The target is a quercetin dioxygenase-like cupin family protein.

Target sequence: MDIVSDESTESTEAVPGVYLTRGPTGEKASIQRFYIEPGAEVPEHDHPHEQVGTVTSGTLTFVVDGEERAVHAGDTFAIPGGEPHAAVNEGDVPVEGFDVFAPPRPNPDWEE

Starting minibinder sequence: SPRVRYRISIEVEKLPGGRARITVILTRKATGAQLVDIVAEADVADIDRAIEEIHEEARRRTLANVPEEDADQRPYLIMFIGNLLRWQTYDALQ

The predicted pose of the binder on its target:
Amino acid sequence: MDIVSDESTESTEAVPGVYLTRGPTGEKASIQRFYIEPGAEVPEHDHPHEQVGTVTSGTLTFVVDGEERAVHAGDTFAIPGGEPHAAVNEGDVPVEGFDVFAPPRPNPDWEE
Amino acid sequence: SPRVRYRISIEVEKLPGGRARITVILTRKATGAQLVDIVAEADVADIDRAIEEIHEEARRRTLANVPEEDADQRPYLIMFIGNLLRWQTYDALQ
């Protein structure tokens, strides 16, 4: 059993205003925390990993198939592997939450 | 909201002999135009250098080809291409 403290792990800025913090990496899944400033946007992209997660604060808007889908605090979401998606914080407060990836997505180290 | 103007696609394929093929595509969604279309092959032993070279070429083409009306997107696209390129490549080769 591994515990990764938020205090022991540095955030990585994936794009301006989007911060990711690496959590534990298991054999079949990994988890990360996200912190997204108001107005920040993750460009549309895809990856082979299935991505499931939750928003713990704020409201995160996903864009999938040209449709916006709001994920409110306390909601959960699942994005199939290979599905193109973008994400935007259209609100005026930070968005926080967690992403889980299967298979694991433990790297890169974006600060190198 | 028409907030998603671009799509980034990065694919990494293992090849025989300890090599890899990396494809980076930046598409403008409104037109379907591929503003970046890079296909590169490299030895896995040299993959870090290959990633840096591909990212720099993608940067040059993004700066050149993303129209001025979307200039605000250039830093976002360049940064995310670099991060996604590293993420996808190391994952595929692990």
């Amino acid at each position: 059993m591994d515990i990764v403290s938020d205090e022991s792990t540095e955030s990585t800025e994936a794009v301006p205003g989007v911060y990711l913090t690496r959590g534990p990496t298991g054999e079949k899944a990994s988890i990360q925390r996200f912190y997204i400033e108001p107005g920040a946007e993750v460009p549309e992209h895809d990856h082979p990993h299935e991505q499931v997660g939750t928003v713990t604060s704020g409201t995160l808007t996903f864009v999938v198939d040209g449709e916006e889908r709001a994920v409110h605090a306390g909601d959960t979401f699942a994005i199939p592997g290979g599905e193109p998606h973008a994400a935007v914080n259209e609100g005026d407060v930070p968005v926080e939450g967690f992403d889980v990836f299967a298979p694991p997505r433990p790297n890169p180290d974006w600060e190198e | 909201s028409p907030r998603v103007r671009y799509r980034i696609s990065i694919e990494v394929e293992k090849l025989p002999g300890g090599r890899a093929r990396i494809t980076v595509i930046l598409t403008r969604k409104a037109t379907g135009a591929q503003l970046v279309d890079i296909v590169a092959e490299a030895d896995v032993a040299d993959i870090d250098r290959a990633i840096e070279e591909i990212h720099e070429e993608a940067r040059r083409r993004t700066l050149a080809n993303v129209p001025e009306e979307d200039a605000d997107q250039r830093p976002y696209l360049i940064m995310f291409i670099g991060n996604l390129l590293r993420w996808q490549t190391y994952d595929a080769l692990q």

All structures and outcomes here are computed predictions rather than measurements, and real binding may differ.

The first candidate, tryptophan 87 to tyrosine in the binder's second helix, is worth a look because it is predicted to impair binding. Trp87 rests against the target's Arg105, Asn107 and Pro108. With tyrosine, the binder cannot be placed reliably, so there are no new contacts to explain the loss. The starting design remains the baseline.

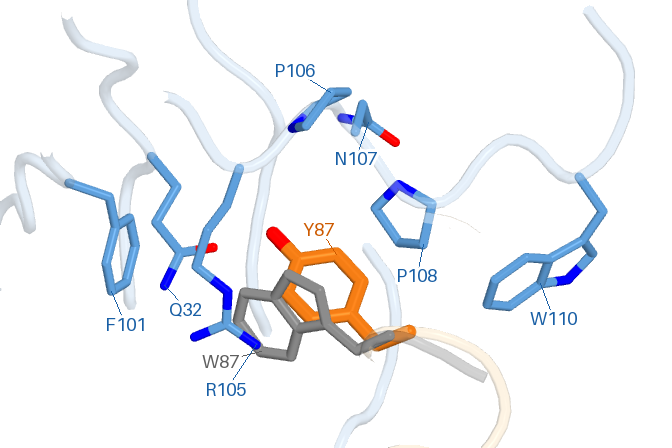
Tryptophan 87 to tyrosine, with the old side chain in gray, the new one in orange and target residues, including Arg105, Asn107 and Pro108, in blue. These views use one predicted model apiece and draw its polar contacts as dashes; only those that persist from model to model count as bonds in the text.

For phenylalanine 80 to tyrosine, in the same helix, we'd expect binding to be much weaker than the baseline's. Phe80 nestles among the target's Val15, Val42, Pro43 and His45. The variant has no trustworthy bound structure, but this largely nonpolar pocket probably has little room for a hydroxyl. Phe80 stays.

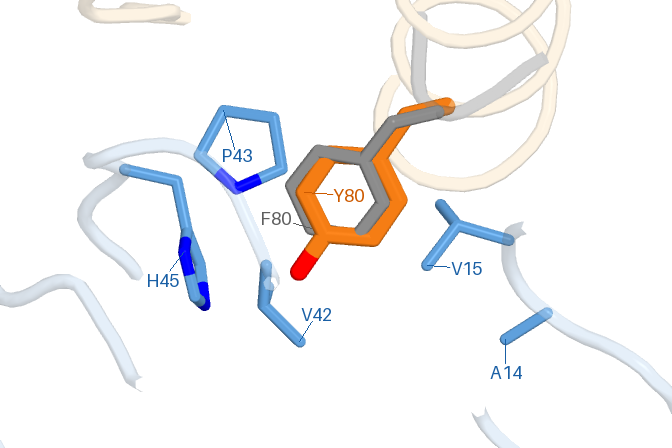
Phenylalanine 80 to tyrosine, among the target's Val15, Val42, Pro43 and His45.

The thing to know about asparagine 83 to tyrosine, also in the second helix, is that it greatly strengthens the predicted interaction. Asn83 hydrogen-bonds to the backbone of the target's Ala14. Tyrosine instead lies against the target's Thr12, Ala14 and Leu20 and hydrogen-bonds to Arg105, so the site seems to suit a broad ring with a polar tip. Elsewhere, the binder's Phe80, Arg86 and Gln94 gain contact with the target's Ala14, Trp110 and Pro106, respectively. This candidate becomes the baseline.

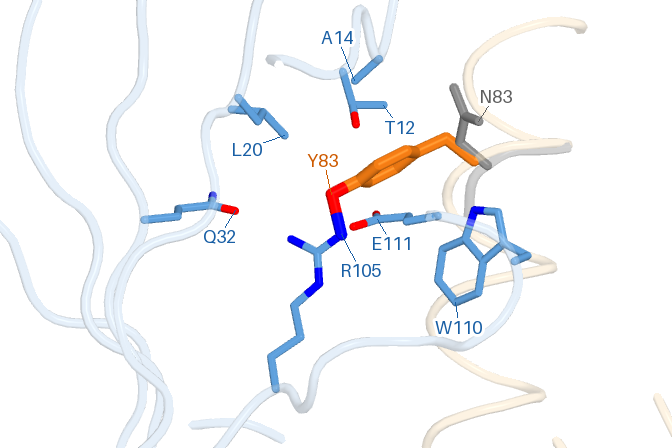
Asparagine 83 to tyrosine, with the target's Thr12, Ala14, Leu20 and Arg105.

Aspartate 48 to asparagine, in the binder's first helix, is of interest because it doesn't move predicted binding. Asp48 has no consistent partner, and its neutral counterpart only grazes the target's Trp110. A new contact between binder Arg3 and target Val88 brings no evident benefit, and the swap is dropped.

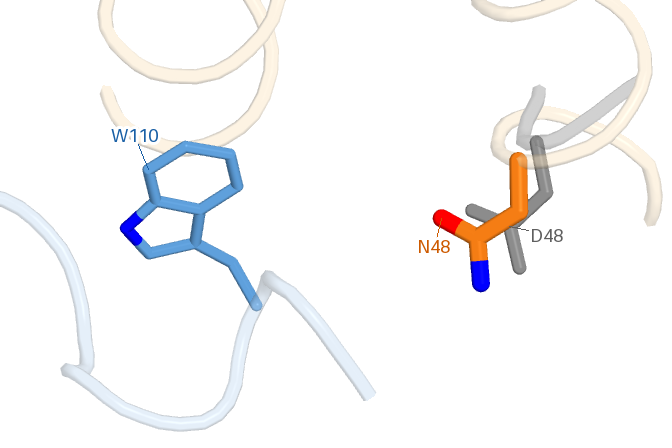
Aspartate 48 to asparagine, near the target's Trp110.

With leucine 84 to tyrosine, in the second helix, we'd expect far weaker binding than the baseline's. Both side chains touch the target's His45, and tyrosine adds hydrogen bonds to its Arg105 and Asp46 backbone. The binder's Tyr83 and Trp87 also gain contacts, while its Val4, Phe80 and Gln94 lose some. The larger ring may shift the binder out of a better fit, despite the added bonds. Leu84 is kept.

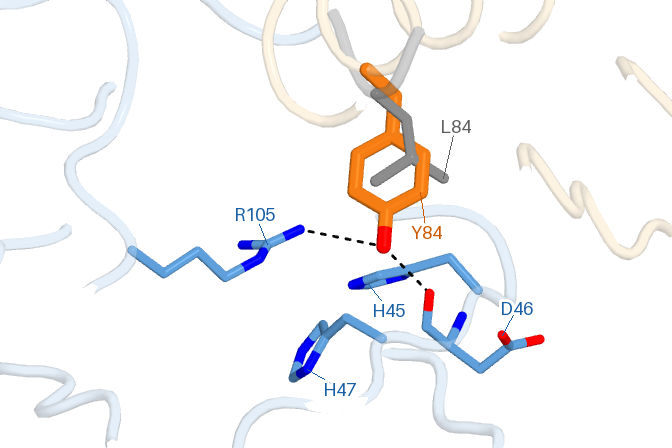
Leucine 84 to tyrosine, beside the target's His45, Asp46 and Arg105.

The point about tyrosine 83 to leucine is that it sharply weakens the modelled interaction. No dependable complex emerges. Leucine cannot hydrogen-bond to the target's Arg105 and presumably covers its Thr12, Ala14 and Leu20 less well, which suggests that being hydrophobic is not enough here. The baseline keeps Tyr83.

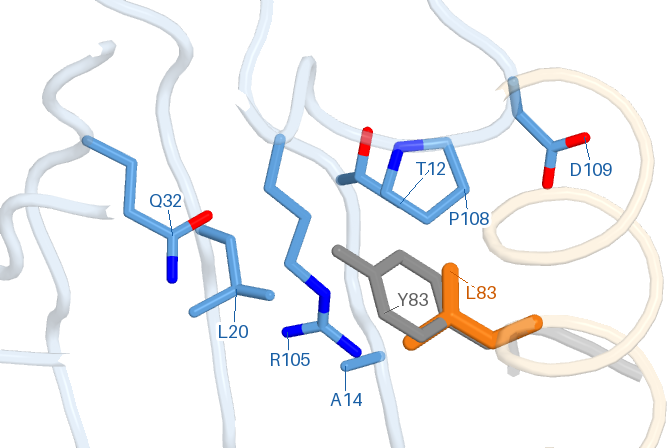
Tyrosine 83 to leucine, with the target's Thr12, Ala14, Leu20 and Arg105.

Phenylalanine 80 to asparagine deserves a look because it is predicted to impair binding severely. The binder's placement becomes uncertain, plausibly because a small amide cannot fill the space between the target's Ala14, Val15, Val42, Pro43 and His45. Taken with the tyrosine swap at this position, it points to a need for a large, wholly nonpolar side chain. Phe80 remains.

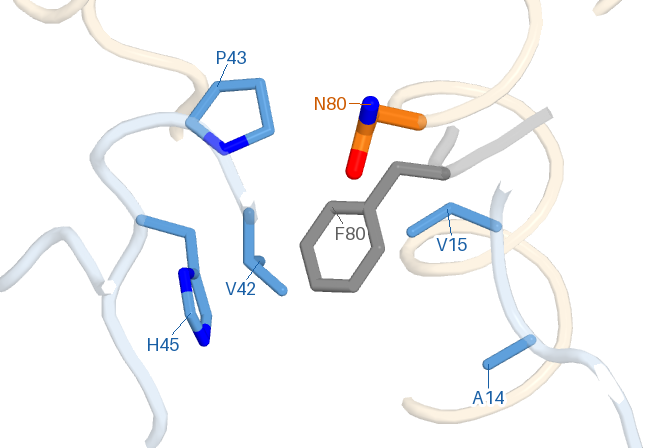
Phenylalanine 80 to asparagine, among the target's Ala14, Val15, Val42, Pro43 and His45.

For valine 4 to asparagine, in the binder's opening loop, expected binding is weaker than the baseline's. Valine sits against the target's Glu44, Val63 and Ala86, whereas asparagine keeps only Val63. An amide is likely a poor match for this mostly nonpolar patch, though contacts also shift around the binder's second helix. The swap is set aside.

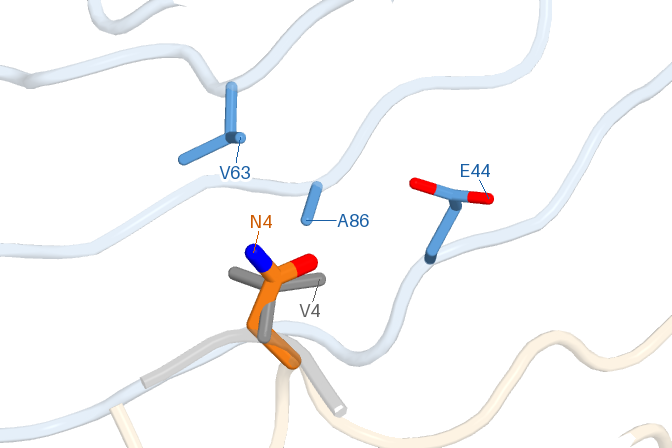
Valine 4 to asparagine, by the target's Glu44, Val63 and Ala86.

What to know about tyrosine 76 to alanine, in the second helix, is that it strengthens the predicted interaction. Tyr76 leans on the target's Val15 and Pro16, while alanine reaches only Val15. Binder Arg3 picks up target Val88, but that also happens with the neutral swap at position 48, so the contacts don't explain the gain. Ala76 joins Tyr83 in the baseline.

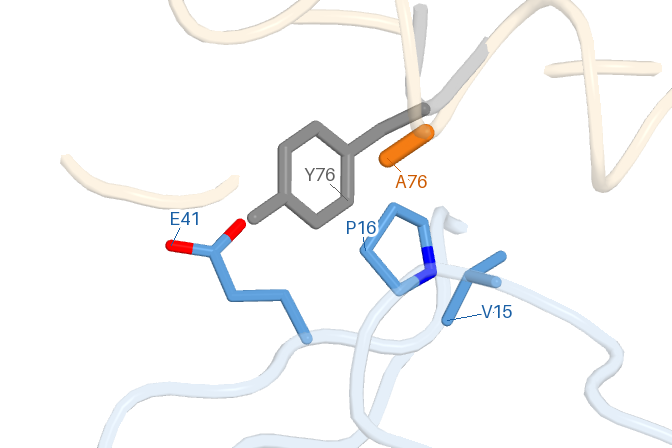
Tyrosine 76 to alanine, with the target's Val15, Pro16 and Glu41.

Serine 9 to valine, in the binder's first strand, is worth noting because predicted binding hardly moves. Either side chain merely brushes the target's Asp46, so there seems to be little to lose or gain between them. The baseline is unchanged.

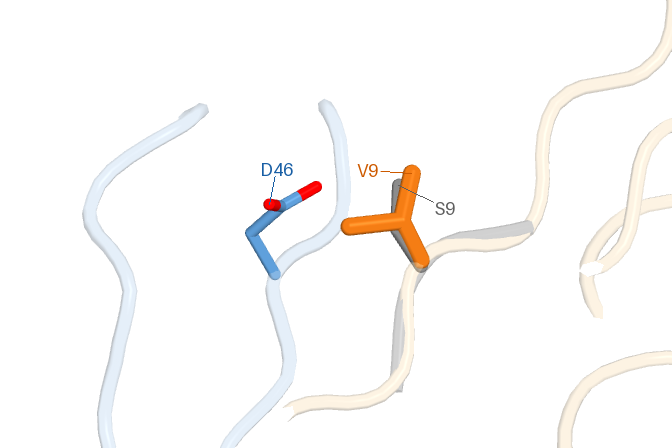
Serine 9 to valine, near the target's Asp46.

For the arginine 3 to tyrosine candidate, altered in the opening loop, we'd expect binding on par with the baseline's. Arg3 forms a salt bridge with the target's Glu41 and touches Val88. Tyrosine lies against both and hydrogen-bonds to the target's Glu90, while binder Val4 loses target Ala86. The gains and losses appear to cancel, and Arg3 stays.

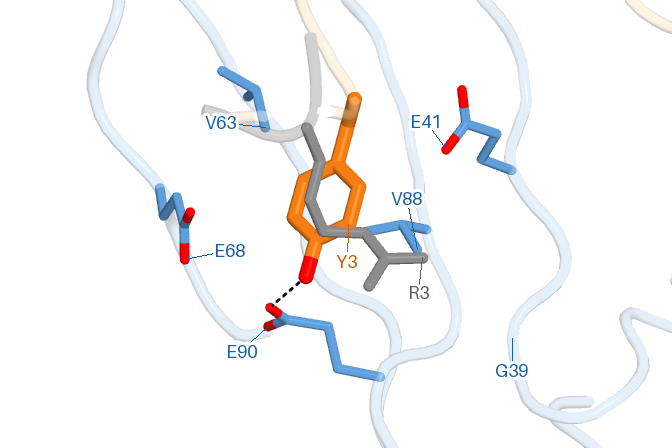
Arginine 3 to tyrosine, alongside the target's Glu41, Val88 and Glu90.

The thing to know about lysine 29 to asparagine, in a binder loop, is that it leaves the modelled interaction about as strong. A salt bridge to the target's Glu44 becomes a hydrogen bond, which may serve just as well. Binder Arg3 loses target Glu41 and Val88, and binder Ala76 loses target Val15, at no clear cost. The swap is not carried forward.

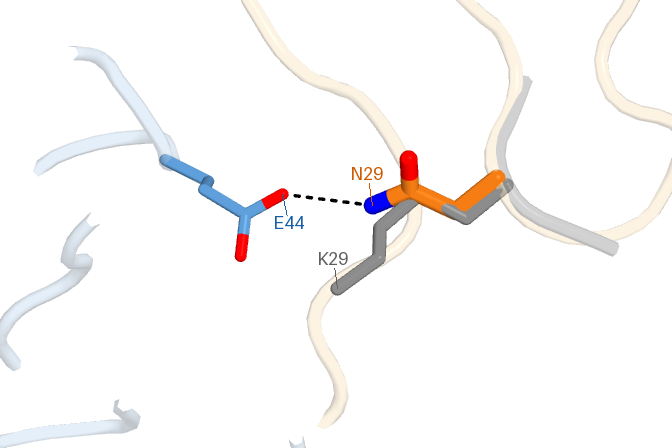
Lysine 29 to asparagine, next to the target's Glu44.

Aspartate 91 to isoleucine, late in the second helix, merits a look because it impairs predicted binding. Isoleucine still touches the target's His49 and Pro106 but cannot make aspartate's hydrogen bond to His49, the likely cause. The salt bridge from binder Arg3 to target Glu41 also goes, though the previous candidate tolerates that. Asp91 is retained.

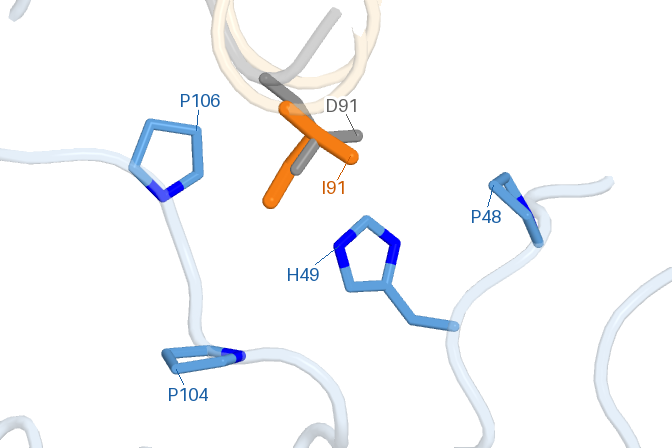
Aspartate 91 to isoleucine, with the target's His49 and Pro106.

With serine 9 to histidine, we'd expect stronger binding than the baseline's. Where serine scarcely reaches the target's Asp46, histidine rests against it and forms a hydrogen bond. Since valine makes no difference here, the gain probably comes from combining reach with a polar group. Binder Arg3 again loses its salt bridge to target Glu41. His9 enters the baseline.

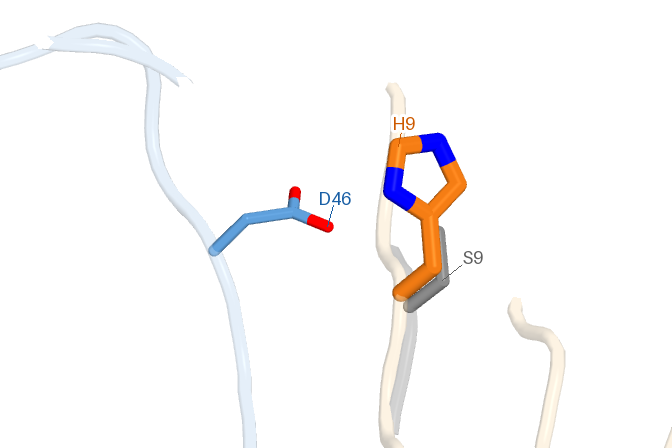
Serine 9 to histidine, near the target's Asp46.

The point about tryptophan 87 to glutamine is that it leaves predicted binding essentially alone. In this baseline, Trp87 contacts the target's His47, His49, Arg105 and Trp110. Glutamine keeps Arg105 and hydrogen-bonds to the target's Pro106 backbone. Binder Tyr90 gains target Pro108, and binder Asp91 trades target Pro106 for a salt bridge with Arg105. These contacts may offset the missing ring. Tyrosine's poorer showing comes from the starting design, so the two swaps aren't directly comparable. Trp87 stays.

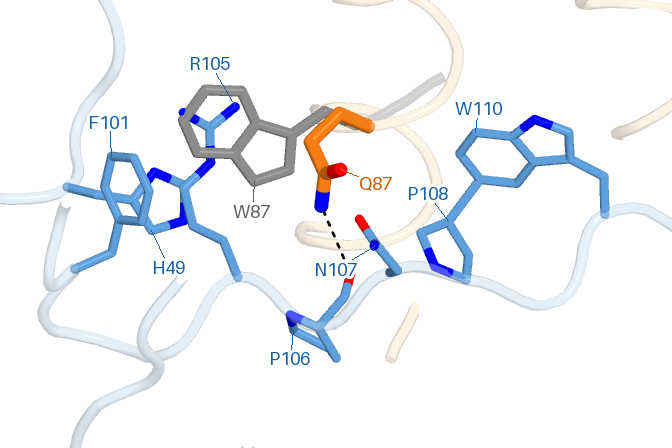
Tryptophan 87 to glutamine, among the target's His49, Arg105, Pro106 and Trp110.

Aspartate 48 to asparagine is worth another look on the current baseline, because it again doesn't move predicted binding. Aspartate still lacks a steady partner, and asparagine now just skims the target's Glu112, consistent with a position on the fringe of the interface. The swap is left out.

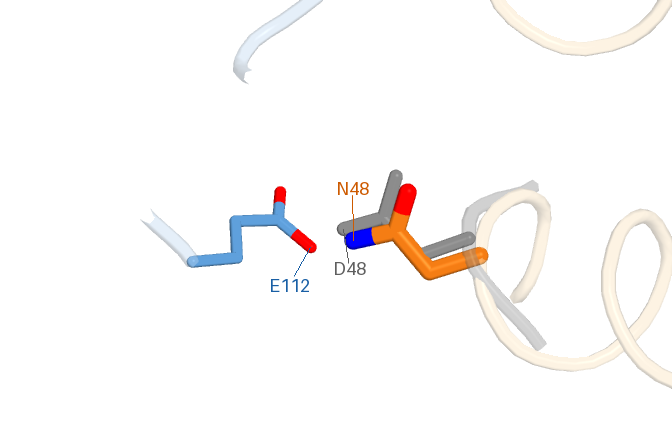
Aspartate 48 to asparagine, near the target's Glu112.

The best design overall combines asparagine 83 to tyrosine, tyrosine 76 to alanine and serine 9 to histidine. It is predicted to bind far better than the start, and its interface is modelled with confidence.

Final sequence: SPRVRYRIHIEVEKLPGGRARITVILTRKATGAQLVDIVAEADVADIDRAIEEIHEEARRRTLANVPEEDADQRPALIMFIGYLLRWQTYDALQ

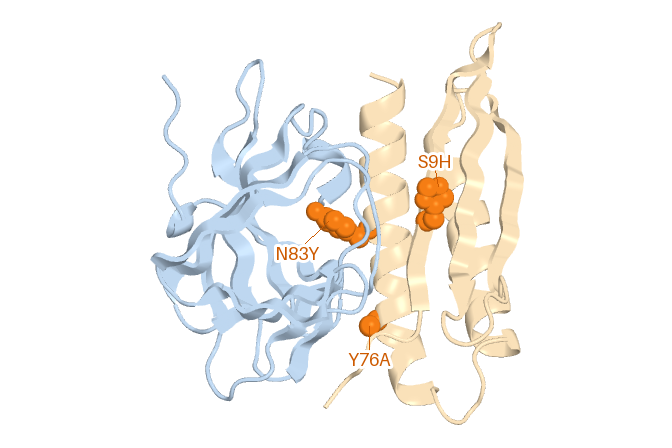
The whole final complex, with the target in pale blue, the binder in pale orange and the binder's changed side chains, His9, Ala76 and Tyr83, as orange spheres.

Against this target, the predictions favor a binder anchored by its second helix. That means phenylalanine at position 80 for the target's pocket around Val15 and Val42, tyrosine at 83 to span the target's Leu20 and Arg105, and a hydrogen-bonding side chain such as aspartate at 91 for the target's His49. Outside the helix, where binder Ile8 pairs backbone to backbone with target Glu44, they favor histidine at 9 to reach the target's Asp46 and a nonpolar residue like valine at 4. Small alanine is preferred to tyrosine at 76.

Binder positions 3, 29 and 48 tolerate the swaps tried, and 87 accepts tryptophan or glutamine in the final design, although tyrosine there sets the starting design back. The predictions argue against added polarity at 4 or 80, a bulky ring at 84, and purely aliphatic side chains at 83 or 91.